User: The surface this nanobody covers is a strand, a neighbouring helix and the loops around them, on a CBS domain-containing protein from Pseudomonadota.

The target sequence is: MLRSMLVKDYMIGDQLAFTPATNLLKAVHKLLEHRLSGAPVVDENARLIGFLSEKDCLKAALDASYFRSEEGLVRDFMSTDVVAVSTDATLIDAIQIFVSSSFSRLPVVEGARLVGQISRHDILKGLERLR

The starting nanobody is: QVQLVETGGGLVQAGGSLRLSCAASGNHLHLFTMGWYRQAPGKQRELVAAINLIGRPNYADSVQGRFTISRDNAKNAVYLQMNSLTPEDTAVYFCNAELPGSLFYSGEEYYWGQGTQVTVSS

A model of the two together, with the target as the first chain:
Amino acid sequence: MLRSMLVKDYMIGDQLAFTPATNLLKAVHKLLEHRLSGAPVVDENARLIGFLSEKDCLKAALDASYFRSEEGLVRDFMSTDVVAVSTDATLIDAIQIFVSSSFSRLPVVEGARLVGQISRHDILKGLERLR
Amino acid sequence: QVQLVETGGGLVQAGGSLRLSCAASGNHLHLFTMGWYRQAPGKQRELVAAINLIGRPNYADSVQGRFTISRDNAKNAVYLQMNSLTPEDTAVYFCNAELPGSLFYSGEEYYWGQGTQVTVSS
């Protein structure tokens, strides 16, 4: 039953994450290398404190002083207004979030601690396995 | 950060109608359950109607069939159409945004408006 299927059972536990002190240009390189539209930003305790998107990086490009500086940091451009899914959320909860938004994937947290990610693809794979 | 402002309250005769509006501002509003609560003098605040992120409404038994909640995510607005009003509907009505338990958000889990007075005369 979909109501008993949990996000933690379908999430991916290994993911790219940055720290606020990560160099911005290095972060851009990592996003391109991994073909990702963004990645979470965590503190020293693995707590989710931000998200750096391709859009954030493009905004930095408009600010030529930061984009040309090798000293630009993820914290200077990251969003601190972040949404994530709880490990205890059901797969139905995640489906509702994805249908109601433009998100293709979201960080997964236990409390505030980043523990993985879940995507529309991960959900569809899980649903296909039920057949 | 979510901010909520209610309008549309006022004085109306029994049997009449009112439409309440809640103007919402802030990020990720489309993910919140939006709702209306009311509080009459000397009573506890009670849920009137709520509408979740996929547009599914839920109503208190006392207003079922008379009130209709709706949301317009393009305008960041929530509405409560109140028909067939009775004096028992007299209360301050509050707009509310509540984060679903399935989500983490770095902002607040609950937001409340200031309230708008609805008075139904007999």

How do they fit together?

Expert: The structures here are computed, and every outcome comes from a model's assessment of the interface, with nothing measured. Numbering runs sequentially along each chain, without an antibody scheme.

The binder's CDR3 runs along target residues T80 to S86, pairing backbone to backbone with V82, A84 and S86. CDR1 lies by target D81 and V83, while CDR2 rests on the helix at Q96, I97 and S100. This design is the first baseline, and each round's substitutions, all in the binder, are compared with the best design so far.

User: What does H30S+S102N do?

Expert: H30S+S102N is expected to hurt. In CDR1, H30 lies against target S101, whereas serine hydrogen-bonds to the backbone of target S100. In CDR3, N102 keeps the backbone link to target S86 and adds a hydrogen bond to D93. The new bonds don't explain the loss, and neither substitution can be blamed alone.

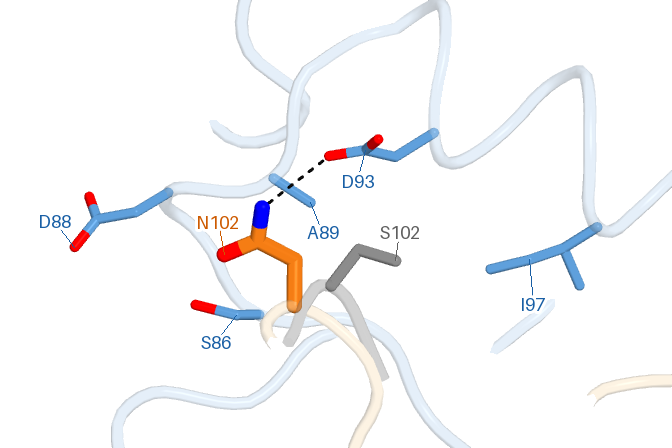
S102N near target S86, A89 and D93, with the old side chain gray, the new one orange and target residues blue. The close-ups each come from a single predicted structure, whose polar contacts are dashed; the text counts only contacts that most of the models share.

User: And S102L?

Expert: S102L brings a large predicted loss, and the model cannot place the binder reliably. The serine sits against target D93 while its backbone bonds to S86. A bulkier, greasy leucine probably fits poorly beside that carboxylate.

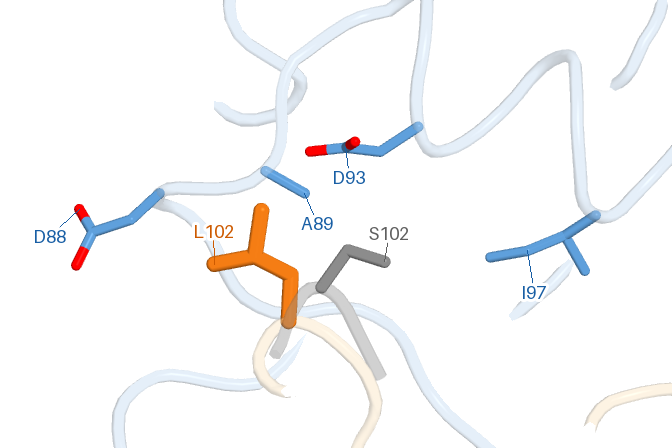
S102L beside target A89, D93 and I97.

User: What about S106A, further along CDR3?

Expert: S106A is predicted to be very harmful, leaving the binding geometry uncertain. S106 hydrogen-bonds to the backbone of target T80 and V82. Alanine lacks only the hydroxyl, which suggests that this small group anchors the end of the paired stretch.

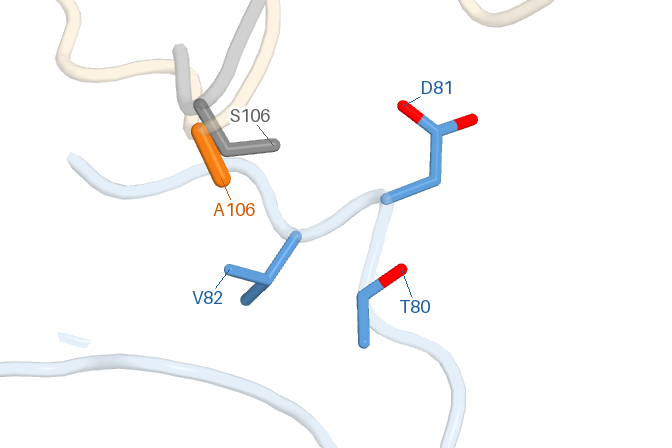
S106A with target T80, D81 and V82.

User: How does S106D compare with the baseline?

Expert: S106D is expected to hurt badly, with no dependable arrangement of the complex. Aspartate is polar, but it cannot donate a hydrogen bond to a backbone carbonyl as serine can. It may also be repelled by target D81.

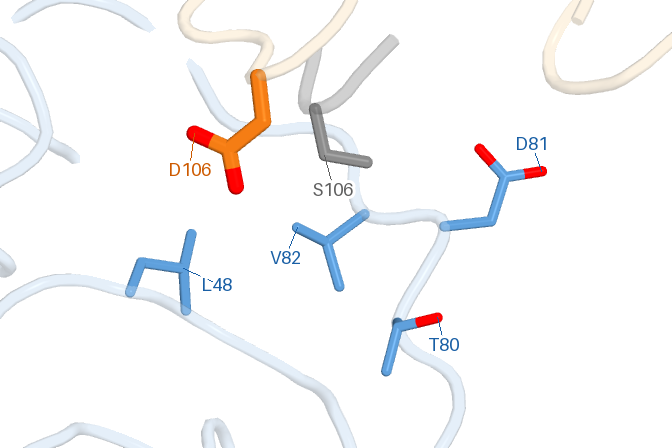
S106D laid onto the baseline's pose, near target T80, D81 and V82.

User: And F104L+S106H?

Expert: The predicted loss from F104L+S106H is large, and no trustworthy placement emerges. Binder F104 normally fills a hydrophobic patch formed by target L48, A84, V109 and A112. Leucine would cover less of it, but losing the S106 hydroxyl may be enough to explain the result.

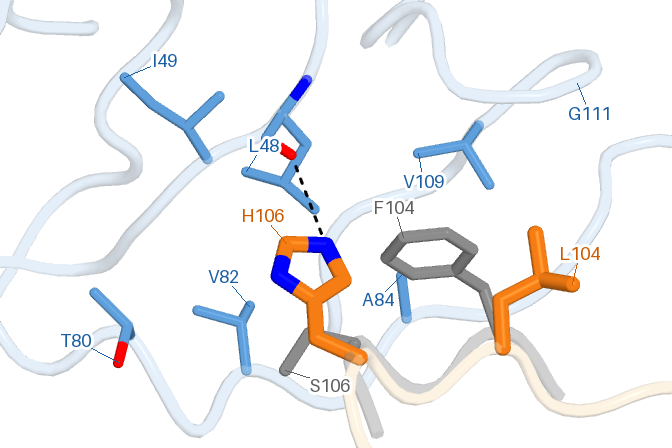
F104L+S106H among target L48, T80, V82, A84 and V109.

User: What happens with N27R+S102W?

Expert: N27R+S102W is predicted to be severely harmful, and the binder's position becomes unclear. The pair replaces CDR1's N27, which hydrogen-bonds to target D81, and the small serine by target D93. Arginine could in principle suit D81, while tryptophan probably crowds its site, but their effects can't be separated.

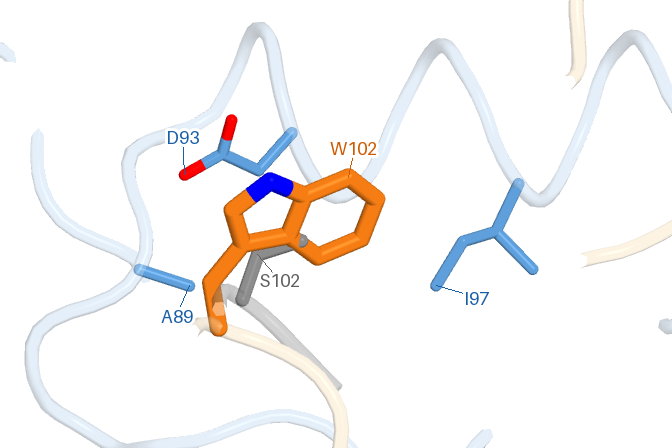
S102W near target A89, D93 and I97.

User: What about L53Q in CDR2?

Expert: L53Q is expected to hurt a great deal. Leucine lies across target Q96, I97 and S100, with its backbone bonded to S100. With glutamine the model finds no convincing fit, so this face of the helix appears to favor a nonpolar partner.

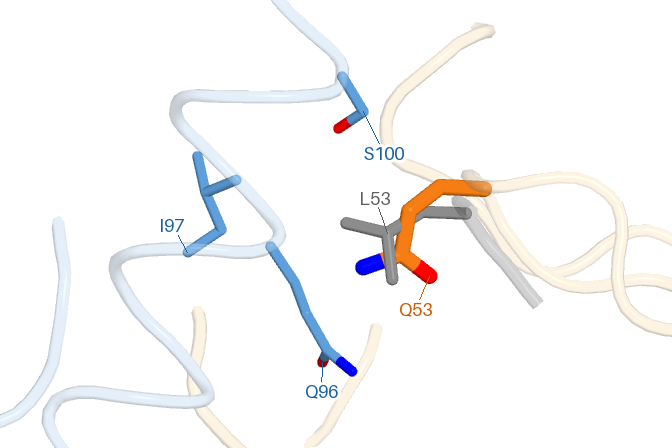
L53Q facing target Q96, I97 and S100.

User: And N27D?

Expert: N27D gives a clear predicted loss, though the modelled arrangement is uncertain. Asparagine's amide can donate a hydrogen bond to target D81. Aspartate has nearly the same shape but would set one negative charge against another, a likely reason for the loss.

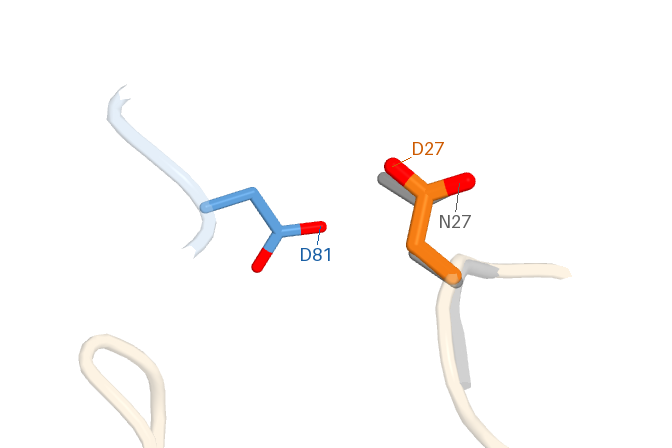
N27D next to target D81.

User: What does S102G do?

Expert: S102G is predicted to be helpful, and it enters the baseline. Glycine gives up serine's contact with target D93 but keeps the backbone bond to S86. Elsewhere, binder H28 now leans on target D81, and binder Y105 leaves target V83. Every larger residue tried at 102 appears in a poorer design, so the site may be tight, or glycine's flexibility may ease the backbone pairing.

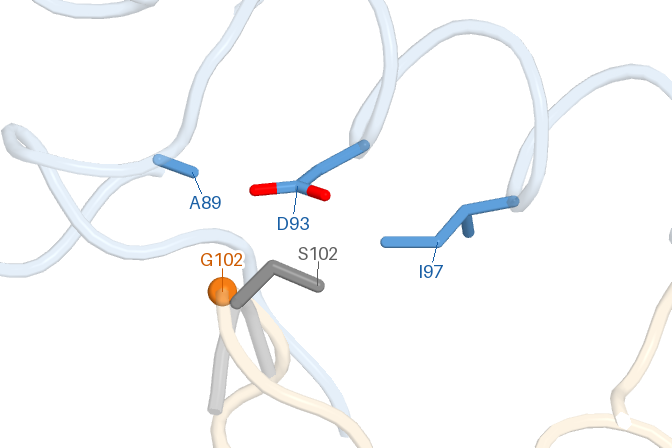
S102G near target A89, D93 and I97.

User: How about H28F in CDR1?

Expert: H28F is expected to help, and the baseline now carries H28F+S102G. Histidine touches target D81 and V83 and hydrogen-bonds to the D81 backbone. Phenylalanine loses that bond but spreads across target D81, V82, V83 and F103, while binder N27 sits less closely against D81. Covering this largely hydrophobic surface seems worth more than the polar link.

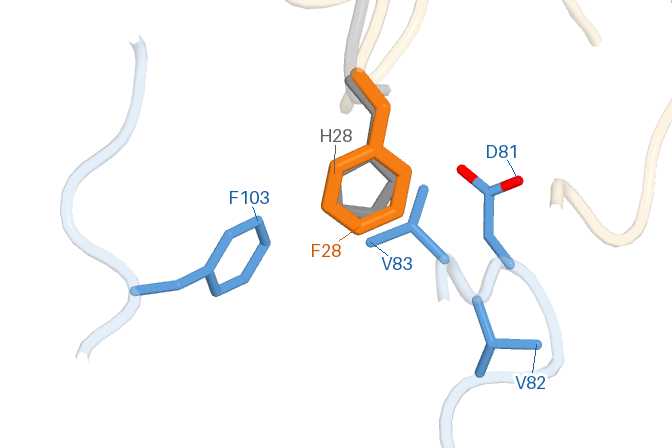
H28F against target D81, V82, V83 and F103.

User: And Y105R in CDR3?

Expert: Y105R produces a large predicted loss. Tyrosine both rests against target D81 and hydrogen-bonds to it, whereas arginine forms a salt bridge there. Other contacts shift, and binder L53 loses its backbone bond to target S100. Charge pairing apparently cannot replace the fit of the tyrosine ring.

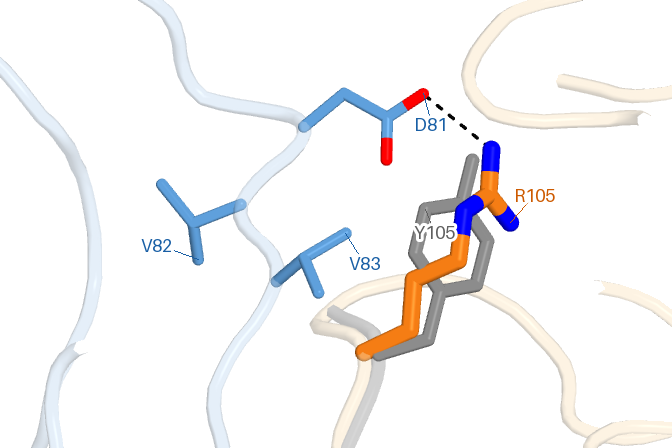
Y105R with target D81, V82 and V83.

User: What about G107K?

Expert: G107K is predicted to be harmless, but it offers no advantage and isn't kept. This CDR3 glycine has no lasting contact with the target, while lysine reaches target T80 and hydrogen-bonds to it. A flexible side chain at the rim may gain little from a bond that water could also supply.

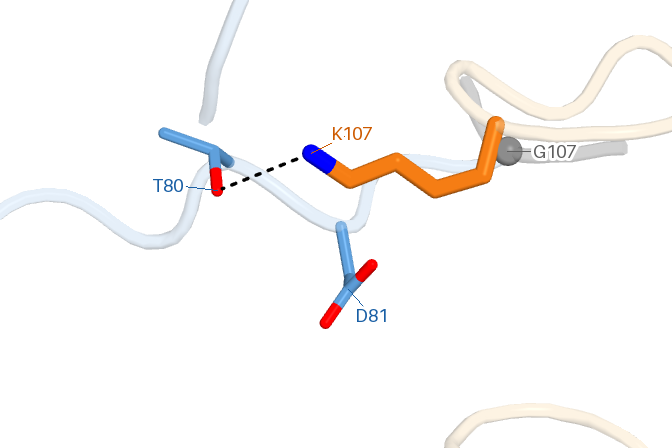
G107K near target T80 and D81.

User: And L103W?

Expert: L103W is expected to hurt sharply, and the model no longer settles on a reliable complex. Binder L103 sits against target I97, where the helix meets the strand. Tryptophan is also hydrophobic, but probably too bulky for that space.

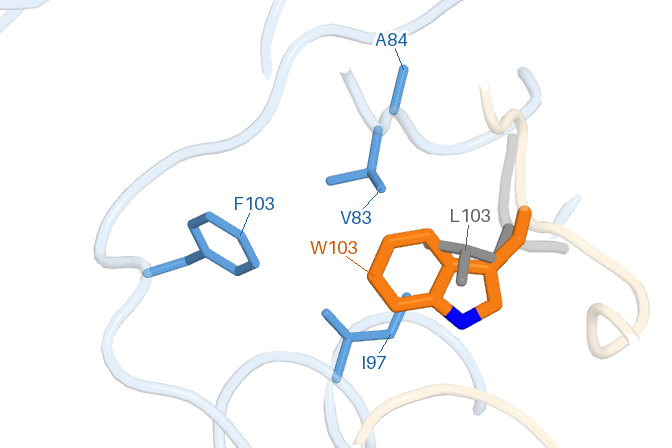
Binder L103W among target V83, A84, I97 and F103.

User: What does G101H+F104W do?

Expert: G101H+F104W yields a predicted gain, and both substitutions join the baseline. Binder G101 only grazes target D93, whereas histidine hydrogen-bonds to it. W104 keeps phenylalanine's contacts with target L48, A84, V109 and A112, including the A84 backbone bond. It also reaches V82 and hydrogen-bonds to the backbone of G111, presumably through its indole NH. Binder L103 picks up target V83 as well. This round alone can't divide the credit.

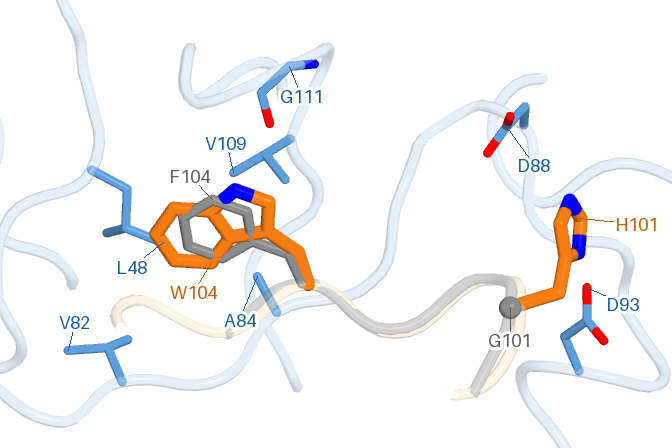
G101H+F104W with target L48, V82, D93, V109 and G111.

User: And I54V+Y105I?

Expert: I54V+Y105I is predicted to be strongly harmful. In CDR2, valine keeps isoleucine's contact with target Q96. I105 touches target V83 but loses tyrosine's hold on D81, and binder L103 slips off V83. The tyrosine is the likelier cause, given Y105R, although I54V may contribute.

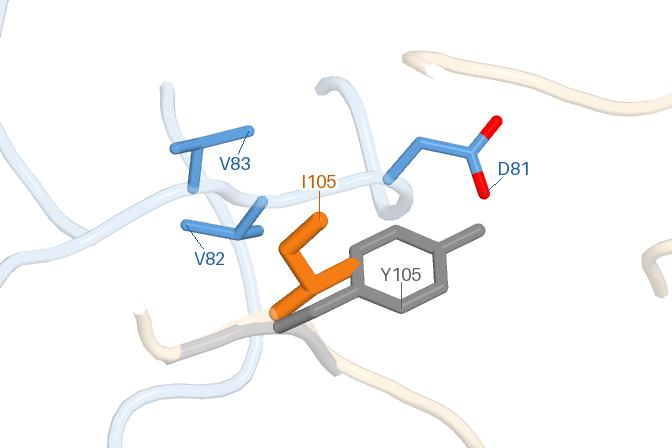
Y105I by target D81, V82 and V83.

User: What about L103I+Y105S?

Expert: For L103I+Y105S, the predicted loss is large. Binder I103 keeps target I97 but loses V83. S105 only brushes target V82 and V83, leaving D81 without the tyrosine, and binder L53's backbone bond to target S100 disappears. Either substitution could matter, though every design lacking Y105 fares much worse.

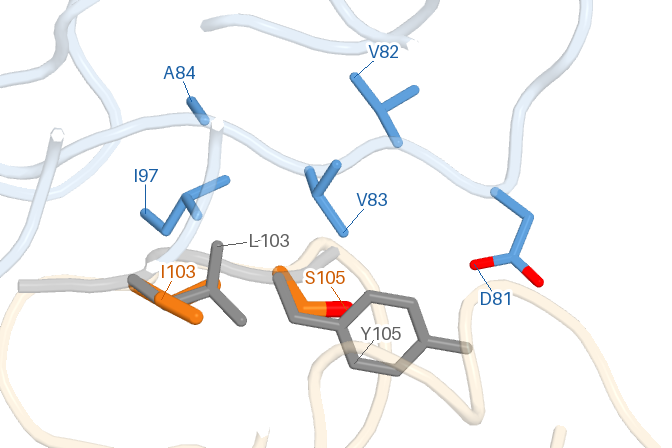
L103I+Y105S near target D81, V83 and I97.

User: And H101P?

Expert: H101P is expected to be neutral, so the baseline keeps histidine. Proline loses the hydrogen bond to target D93 and only skims D93 and I97. That bond therefore seems dispensable, which points to F104W as the main source of the earlier gain, though it is never tested alone.

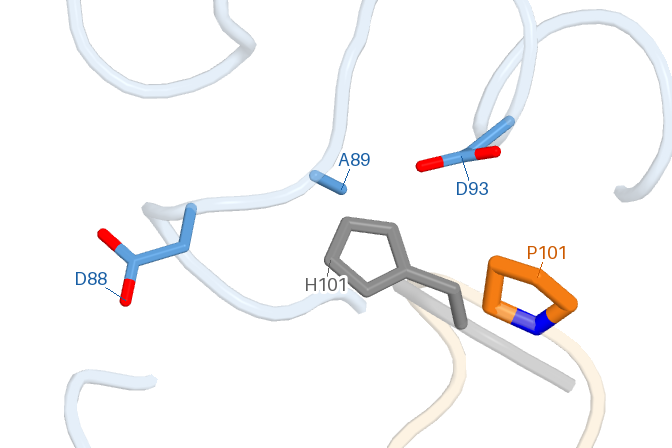
H101P near target D88, A89 and D93.

User: Which design comes out best overall?

Expert: The nanobody with H28F+G101H+S102G+F104W shows a large predicted gain over the start, with a confidently modelled interface.

Its sequence is: QVQLVETGGGLVQAGGSLRLSCAASGNFLHLFTMGWYRQAPGKQRELVAAINLIGRPNYADSVQGRFTISRDNAKNAVYLQMNSLTPEDTAVYFCNAELPHGLWYSGEEYYWGQGTQVTVSS

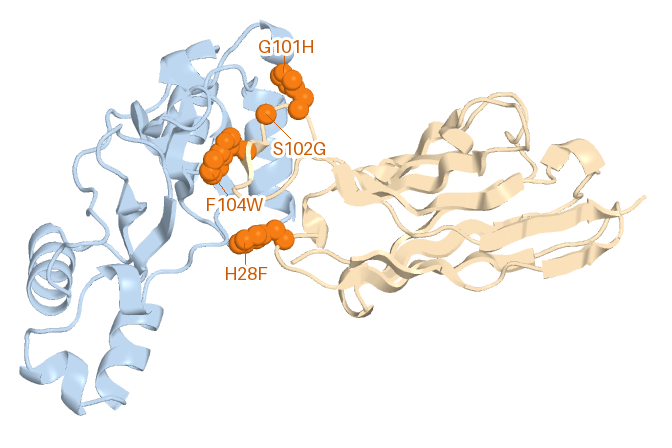
The final complex, with the target pale blue, the binder pale orange and side chains that differ from the start as orange spheres.

User: What does this target want from a binder?

Expert: The predictions favor a CDR3 that pairs its backbone with target V82, A84 and S86. Along that loop they prefer glycine at binder position 102, leucine at 103 against target V83 and I97, and tryptophan at 104 on the patch around target L48 and V109. Tyrosine at 105 suits target D81, and serine at 106 supplies a small hydroxyl for the target backbone at T80 and V82.

Outside CDR3, they favor a neutral hydrogen-bond donor at binder position 27, phenylalanine at 28 over target V83 and F103, and nonpolar leucine at 53 on the helix. Binder positions 101 and 107 appear tolerant.

The predictions argue against bulk at binder positions 102 and 103, negative charge near target D81, a polar side chain at 53, and replacing Y105 or S106. An added hydrogen bond or salt bridge does not by itself bring a predicted gain, while fuller coverage of the hydrophobic patches, with the backbone pairing intact, appears to count for more.